The surface covered by this nanobody is a largely helical face of a phage late-transcription coactivator, where hydrophobic side chains lie among charged and polar ones, together with a loop near the end of the chain.

Target sequence: MNSKEFSLIIEDIVKRHKDMSYVDAIVKYCEENTIEVETTARLITKQLKEKIQHQSAQLNLLKGGKPGVLP

Starting nanobody: QVQLQESGGGLVQAGGSLRLSCAGSGRTSSLSAMAWFRQAPGKEREFVSSIILFLGITVYRDSVKGRFTIARDNAANAVYLQMNSLKPEDTAVYYCAAKSQYGYFDYWGQGTQVTVSS

Co-folded model of the target and the binder:
């Protein structure tokens, strides 16, 4: 499986599961296919990496991705 | 289940550098990401940087890009934050945080003070 095929799979998962982040989709895919998540690092395209970075930044700005409860 | 301990804070002059470290202990194998947040007096806590542990993908707030670097420590589920070209506005308590898979940042350290004098 090449990185373009992997990106299409992850995009499809995120499209079908509106509340799932790209990172969550990668983890879900690996669990369902008995793949070690660290091996997917080689499959991340530049475009997917940028989407992950953007989405993670947005989620992190929401006070750690959890409403209102911080120490 | 996870304990986080920050270290490396202190007083530094503007333009200087400082390295913060965060060591995780307990059930660290389930963590998907580690991050640094900061809070200055009278301000809301803000995101600084994070790393997605299994991908090595780093994320930075815009104001620290090019000056700060987050990285994993080779030895453990630990991270450090290399802070270069420090400015007085970087003065804050810096918190290490971690999240499990599918989760929020649920694990937090007690914080370490960074003070940048002009």
């Amino acid at each position: 499986m090449n990185s373009k095929e992997f990106s299409l799979i992850i995009e499809d998962i995120v499209k079908r599961h509106k509340d799932m982040s790209y990172v969550d989709a990668i983890v879900k895919y690996c669990e369902e296919n008995t793949i070690e998540v660290e091996t997917t690092a080689r499959l991340i395209t530049k475009q997917l990496k940028e989407k992950i970075q953007h989405q993670s930044a947005q989620l992190n700005l929401l006070k750690g991705g959890k409403p209102g409860v911080l120490p | 289940q996870v304990q986080l301990q920050e270290s490396g804070g202190g007083l530094v002059q503007a333009g200087g550098s400082l390295r913060l470290s965060c060591a995780g202990s307990g059930r660290t194998s389930s963590l998907s990401a580690m991050a640094w947040f900061r809070q200055a007096p009278g301000k809301e806590r803000e995101f600084v940087s994070s790393i997605i542990l299994f991908l090595g993908i780093t994320v930075y707030r815009d104001s620290v890009k090019g000056r700060f670097t987050i990285a994993r420590d080779n030895a453990a589920n630990a991270v450090y934050l290399q802070m270069n070209s420090l400015k007085p506005e970087d003065t804050a308590v810096y918190y290490c945080a971690a999240k499990s898979q599918y989760g929020y940042f649920d694990y937090w350290g007690q914080g370490t003070q960074v003070t940048v004098s002009s």

All structures and binding effects here come from computation, not experiment. Residues are numbered sequentially along each chain, without an antibody numbering scheme. Every swap is in the nanobody, and each mutant is compared with the parent sequence, the best design up to that point.

What does L55Q+Y104N do, given that Leu55 in CDR2 rests against the target's Ala41 and Ile44, and Tyr104 in CDR3 against its Lys66?

Result: The mutant is predicted to bind worse and is set aside. No reliable placement on the target emerges. Losing hydrophobic contact at position 55 is a plausible cause, but neither swap is isolated.

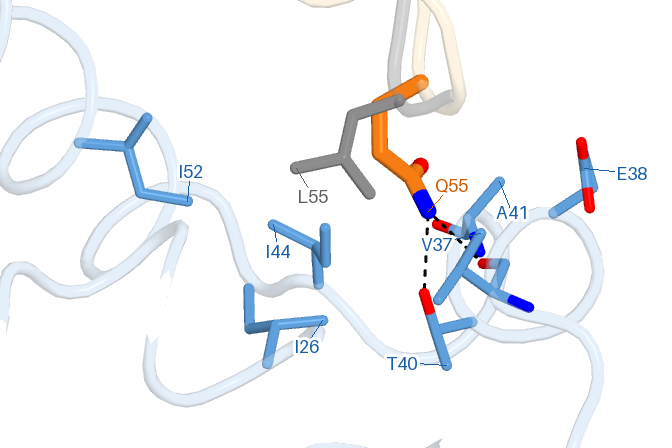
L55Q near target Ala41 and Ile44, with the old side chain in gray, the new one in orange and target residues in blue. Dashes in these pictures mark polar contacts in a single prediction; the text counts only contacts that most of the models share.

Phe54 in CDR2 contacts the target's Val23, Ile26, Val27, Val37 and Glu38. How does F54Q fare?

Result: It is predicted to bind far more tightly and becomes the parent sequence. Gln54 keeps only target Val37 and Glu38. The binder's Phe47 gains target Leu61 and its Leu55 gains Val37, while its Phe105 and Trp108 lose their packing against target Gly64 and Pro71. A flexible amide may suit the acidic edge of this patch better than a bulky ring, though the contacts alone do not explain so large a gain.

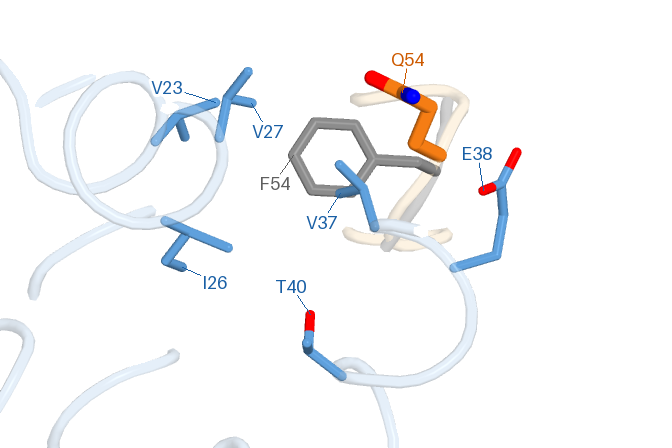
F54Q among target Val23, Ile26, Val27, Val37 and Glu38.

Asp106 in CDR3 now only grazes target Lys66. What follows from D106G?

Result: Predicted binding is about the same, so the parent sequence stays. Gly106 has no lasting target contact, and the acid appears dispensable.

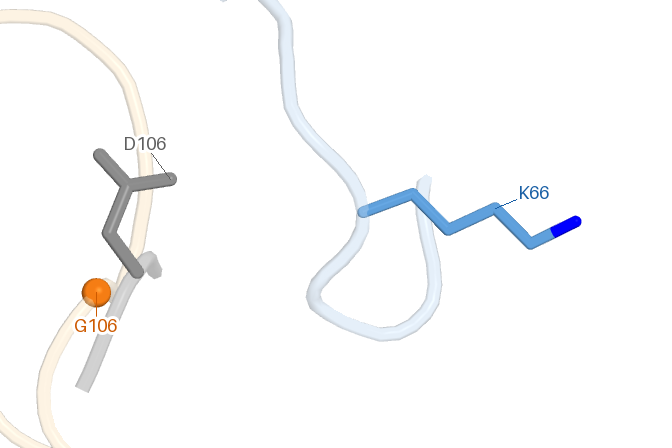
D106G beside target Lys66.

What happens with Q101R, where Gln101 in CDR3 hydrogen-bonds to target Asp24 and lies against Val27?

Result: The mutant is predicted to bind about as well and is not kept. Arg101 retains target Val27 and forms a salt bridge with Glu31, while the binder's Tyr102 and Tyr104 add contacts. These gains may simply offset the lost hydrogen bond.

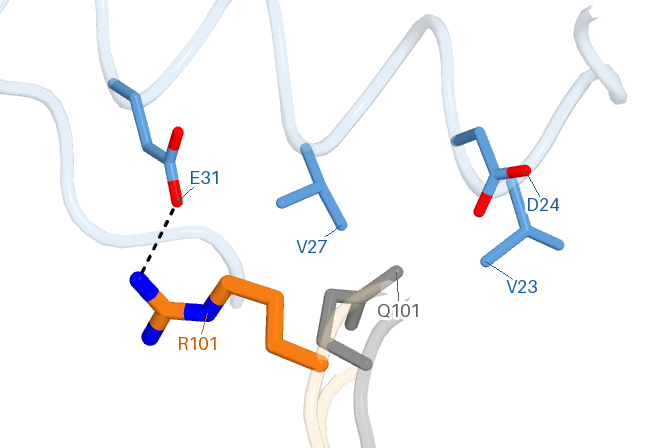
Q101R with target Asp24, Val27 and Glu31.

Leu55 in CDR2 now sits against target Val37 and Ile44. What is the effect of L55F?

Result: Predicted binding hardly moves, and leucine stays. Phe55 also reaches target Ile26 and Ala41, while the binder's Gln54 loses Glu38. The patch seems to accept either hydrophobic side chain without rewarding extra bulk.

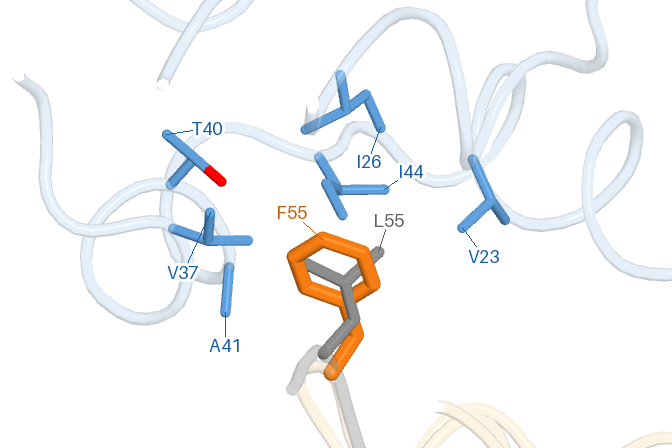
L55F with target Ile26, Val37, Ala41 and Ile44.

Ser30 in CDR1 has no consistent contact with the target. How does S30G compare?

Result: It is predicted to bind much like the parent sequence, which stands. Gly30 also stays clear of the target, probably leaving the interface undisturbed.

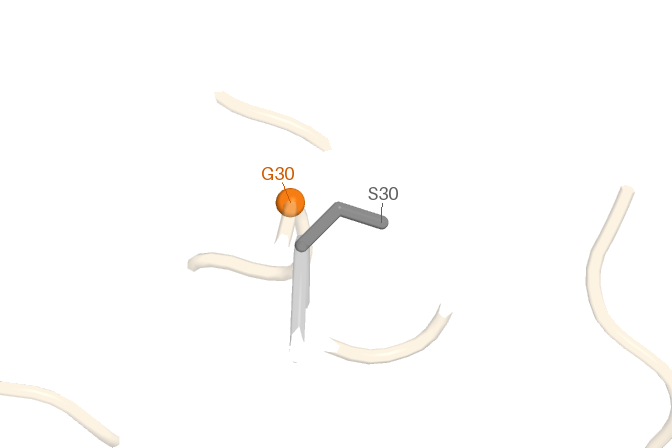
S30G, with no target residue near enough to draw.

Ile57 in CDR2 leans on target Ile52 and Gln53, and Phe105 in CDR3 brushes target Asn60, Gly65 and Lys66. What about I57Q+F105M?

Result: This pair is predicted to bind far worse and is dropped. Its position on the target is uncertain. A polar amide may be a poor replacement for isoleucine's hydrophobic surface, though F105M could contribute.

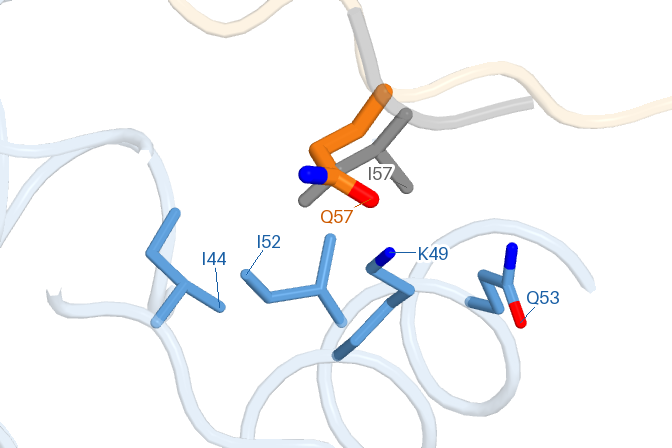
I57Q near target Ile44, Lys49, Ile52 and Gln53.

In CDR2, the binder's Ile52 touches target Val23 and its Ile57 touches target Ile52 and Gln53; in CDR3, Asp106 skims target Lys66. What does I52V+I57R+D106R do?

Result: The mutant is predicted to bind far more weakly, with no dependable bound arrangement, and is discarded. Placing charged Arg57 at a hydrophobic contact is a likely cost, but the three effects cannot be separated.

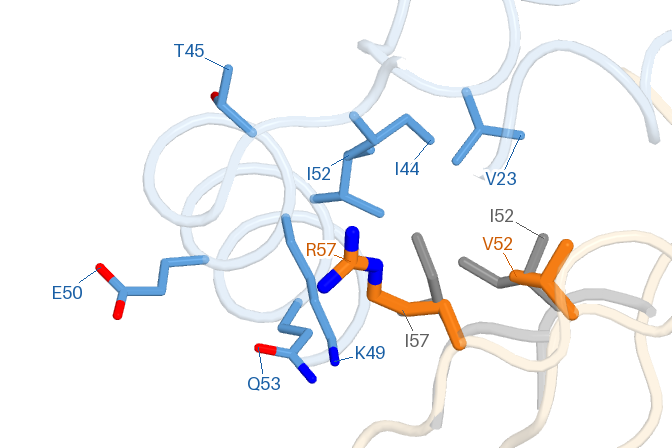
I57R and I52V overlaid on the parent's pose, near target Val23, Lys49, Ile52 and Gln53.

How does I57K fare alone, replacing the same isoleucine against target Ile52 and Gln53?

Result: This single swap is predicted to bind far worse, so Ile57 stays. No trustworthy contacts are available, but here position 57 alone accounts for the loss. Lysine probably pays for burying its charge, and nearby target Lys49 may repel it.

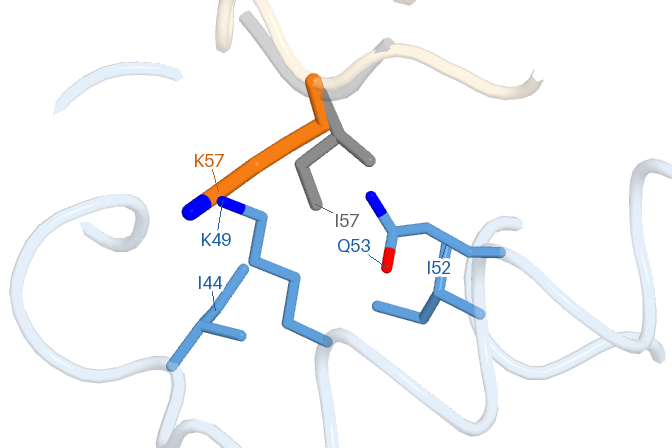
I57K overlaid on the parent's pose, near target Lys49, Ile52 and Gln53.

What comes of I57N+Q101K, which alters both the CDR2 contact with target Ile52 and Gln53 and the CDR3 contact with target Asp24 and Val27?

Result: The mutant is predicted to bind far more weakly and is rejected. It cannot be placed with confidence. Asn57 is the likelier cause, since position 101 tolerates positively charged arginine, whereas every mutant with a polar or charged residue at 57 suffers.

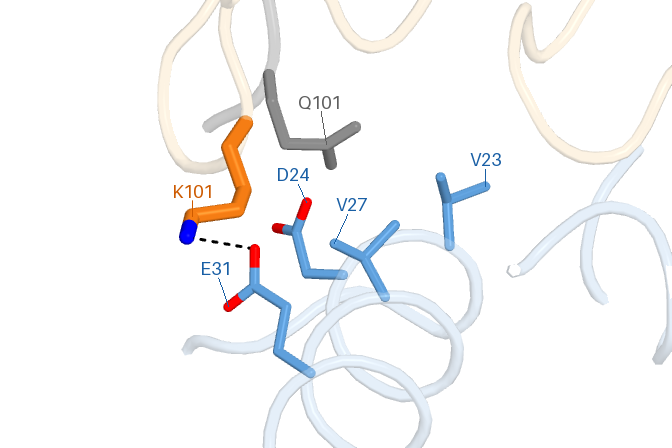
Q101K near target Asp24, Val27 and Glu31.

Tyr102 in CDR3 lies against target Asp24 and hydrogen-bonds to Glu31. What does Y102Q change?

Result: Little changes in predicted binding, and the parent sequence is retained. Gln102 only brushes target Asp24, suggesting that neither the ring nor its hydrogen bond is essential.

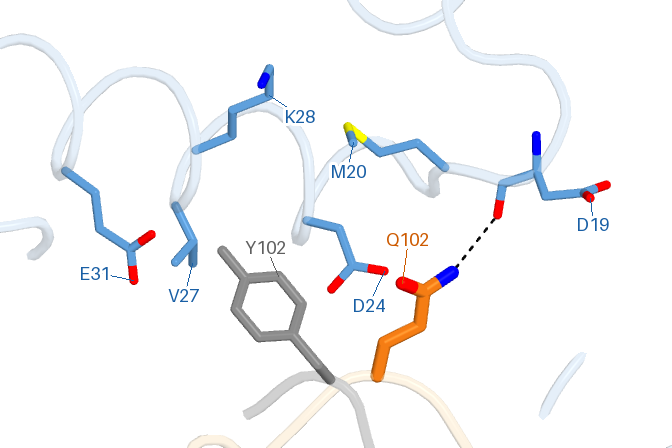
Y102Q with target Asp24, Lys28 and Glu31.

How does Y102N+F105G fare, replacing that tyrosine beside target Asp24 and Glu31 along with the CDR3 phenylalanine that skims target Asn60, Gly65 and Lys66?

Result: It is predicted to bind worse and is not carried forward. Neither new residue holds a target contact, the nanobody shifts, and its Phe47 loses target Leu61. Glycine may loosen the loop, or losing both rings may remove support; neither swap is tested alone.

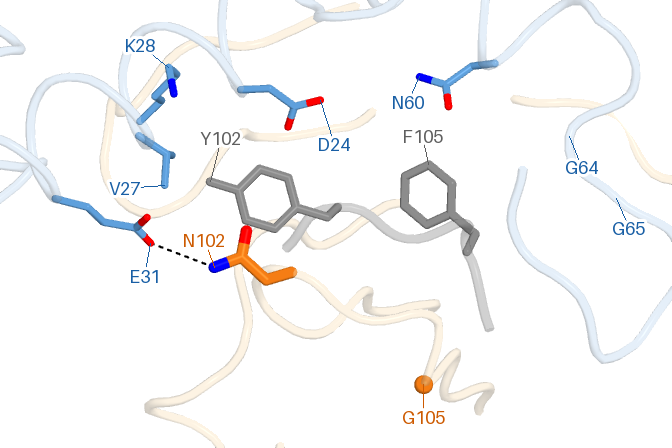
Y102N+F105G with target Asp24, Glu31, Asn60 and Gly65.

What does Q101L do where the CDR3 glutamine hydrogen-bonds to target Asp24 and touches Val27?

Result: The mutant is predicted to bind about equally well, and glutamine stays. Leu101 keeps target Val27, while the binder's Tyr104 touches target Gly68 and its Asp106 hydrogen-bonds to that residue's backbone. Contact with Val27, shared by glutamine, arginine and leucine, may be enough here.

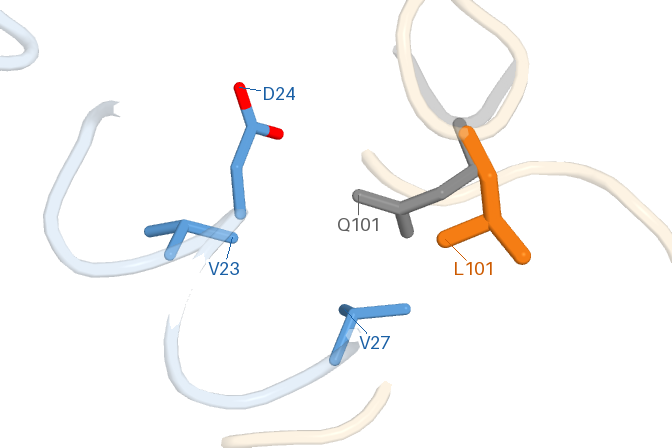
Q101L beside target Val23, Asp24 and Val27.

Leu55 in CDR2 meets target Val37 and Ile44, while Tyr104 in CDR3 has no stable target partner. What is the outcome of L55F+Y104L?

Result: Predicted binding is essentially level, and neither swap is kept. Phe55 again adds target Ile26 and Ala41, and Leu104 finds no partner, so the tyrosine ring seems to contribute little.

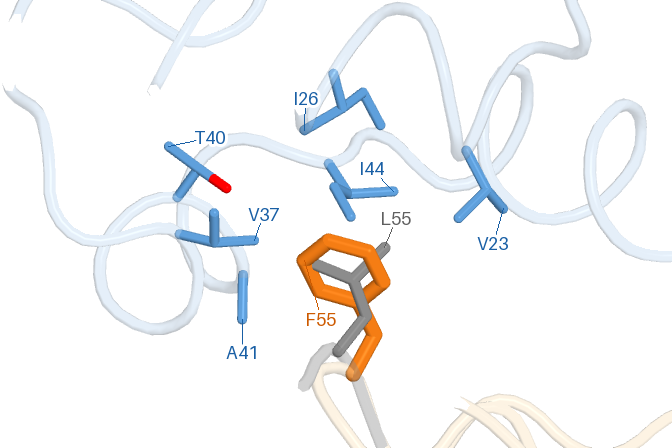
L55F among target Ile26, Val37, Ala41 and Ile44.

And L55E, at the same CDR2 contact with target Val37 and Ile44?

Result: With glutamate the nanobody is predicted to bind far worse, so leucine remains. No convincing complex emerges. Burying a carboxylate among hydrophobic side chains is probably costly, which fits both the tolerance of phenylalanine and the decline of the mutant containing Gln55.

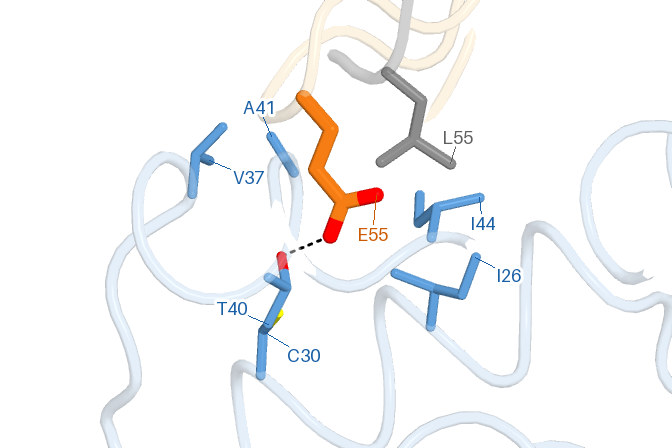
L55E near target Ile26, Val37, Ala41 and Ile44.

What happens when Y102R replaces the CDR3 tyrosine that contacts target Asp24 and Glu31?

Result: The mutant is predicted to bind about as tightly, leaving the parent sequence in place. Arg102 keeps target Asp24 and forms a salt bridge with Glu31. The cost of stripping water from the charges may cancel their attraction.

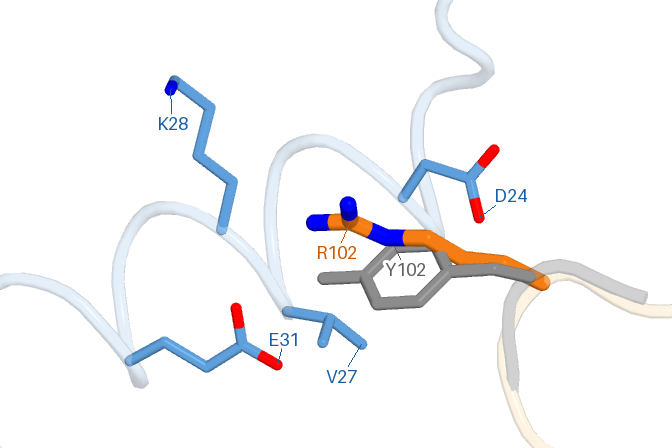
Y102R with target Asp24, Lys28 and Glu31.

Thr58 in CDR2 makes a backbone hydrogen bond to target Gln53; in CDR3, Ser100 has no regular target contact and Asp106 grazes target Lys66. How does T58G+S100R+D106G compare?

Result: It is predicted to bind better and becomes the parent sequence. Gly58 preserves the hydrogen bond, which needs no side chain, while Arg100 and Gly106 have no lasting target contacts. The contacts do not explain the gain. D106G alone is neutral, which points to the other swaps or the combination.

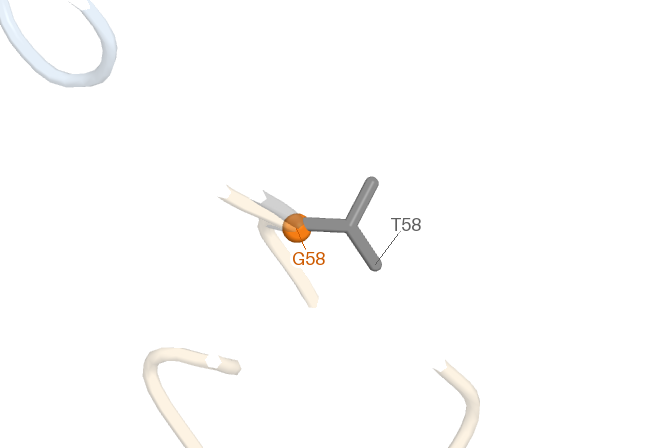
T58G, with no target residue close enough to be shown.

Neither Ala33 in CDR1 nor Tyr104 in CDR3 holds a steady contact with the target. What does A33D+Y104D do?

Result: The pair is predicted to bind more tightly, and both swaps enter the parent sequence. Asp104 forms a salt bridge with target Lys63, while Asp33 has no target partner. The new charge pair is a plausible reason, although neither swap is isolated.

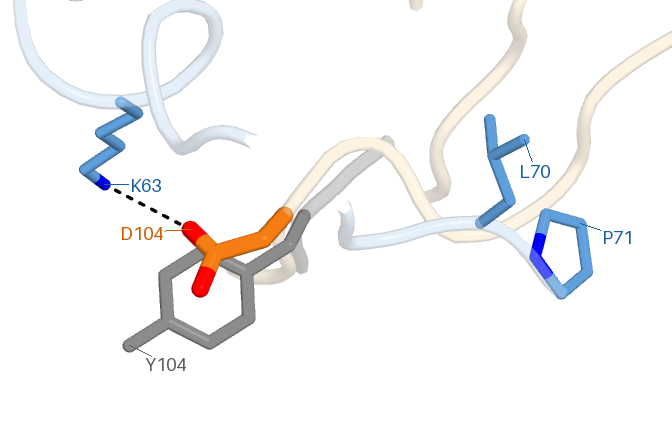
Y104D with target Lys63, Leu70 and Pro71.

Val59 in CDR2 nestles against target Gln53, Ser56 and Ala57, and Phe105 in CDR3 lightly touches target Asn60. What follows from V59T+F105Y?

Result: The mutant is predicted to bind far more weakly and is dropped. Thr59 keeps the same neighbours, and Tyr105 grazes target Asn60 and Val69. The binder's Leu55 gains target Ala41, while its Gln101 loses Val27. These modest changes hardly explain the loss. Each swap introduces a hydroxyl, and burying either without a partner could be costly.

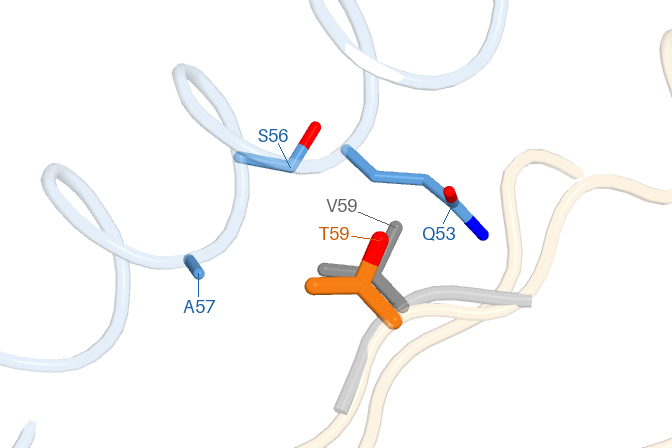
V59T beside target Gln53, Ser56 and Ala57.

The best design overall is A33D+F54Q+T58G+S100R+Y104D+D106G, which is predicted to bind far better than the starting nanobody and has a confidently modelled interface.

Final sequence: QVQLQESGGGLVQAGGSLRLSCAGSGRTSSLSDMAWFRQAPGKEREFVSSIILQLGIGVYRDSVKGRFTIARDNAANAVYLQMNSLKPEDTAVYYCAAKRQYGDFGYWGQGTQVTVSS

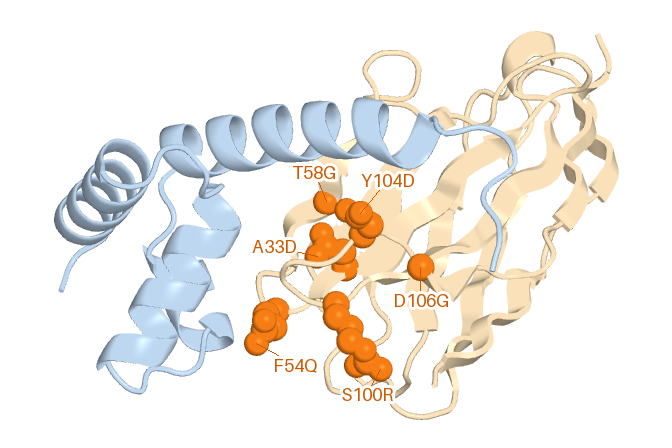
The whole final complex, with the target in pale blue, the binder in pale orange and side chains that differ from the start as orange spheres.

The predictions favor a binder anchored through a largely hydrophobic CDR2. Its Ile57 lies against target Lys49, Ile52 and Gln53, leucine or phenylalanine at 55 covers target Val37 and Ile44, and its Val59 meets target Gln53, Ser56 and Ala57. At position 54, beside target Val37 and Glu38, glutamine is strongly preferred to phenylalanine. The binder's Phe37, Phe47, Ser50, Ile52, Arg61 and Trp108 also line the modelled interface, though none is tested individually.

CDR3 is more permissive: position 101 accepts glutamine, arginine or leucine, and 102 accepts tyrosine, glutamine or arginine. Aspartate at 104, facing target Lys63, is favored in company with A33D, and T58G+S100R+D106G is favored as a group. Extra salt bridges to target Glu31 bring no predicted gain.

The predictions argue against polar or charged side chains at 55 and 57, most directly glutamate at 55 and lysine at 57. They also disfavor the pairs Y102N+F105G and V59T+F105Y, however conservative the latter looks.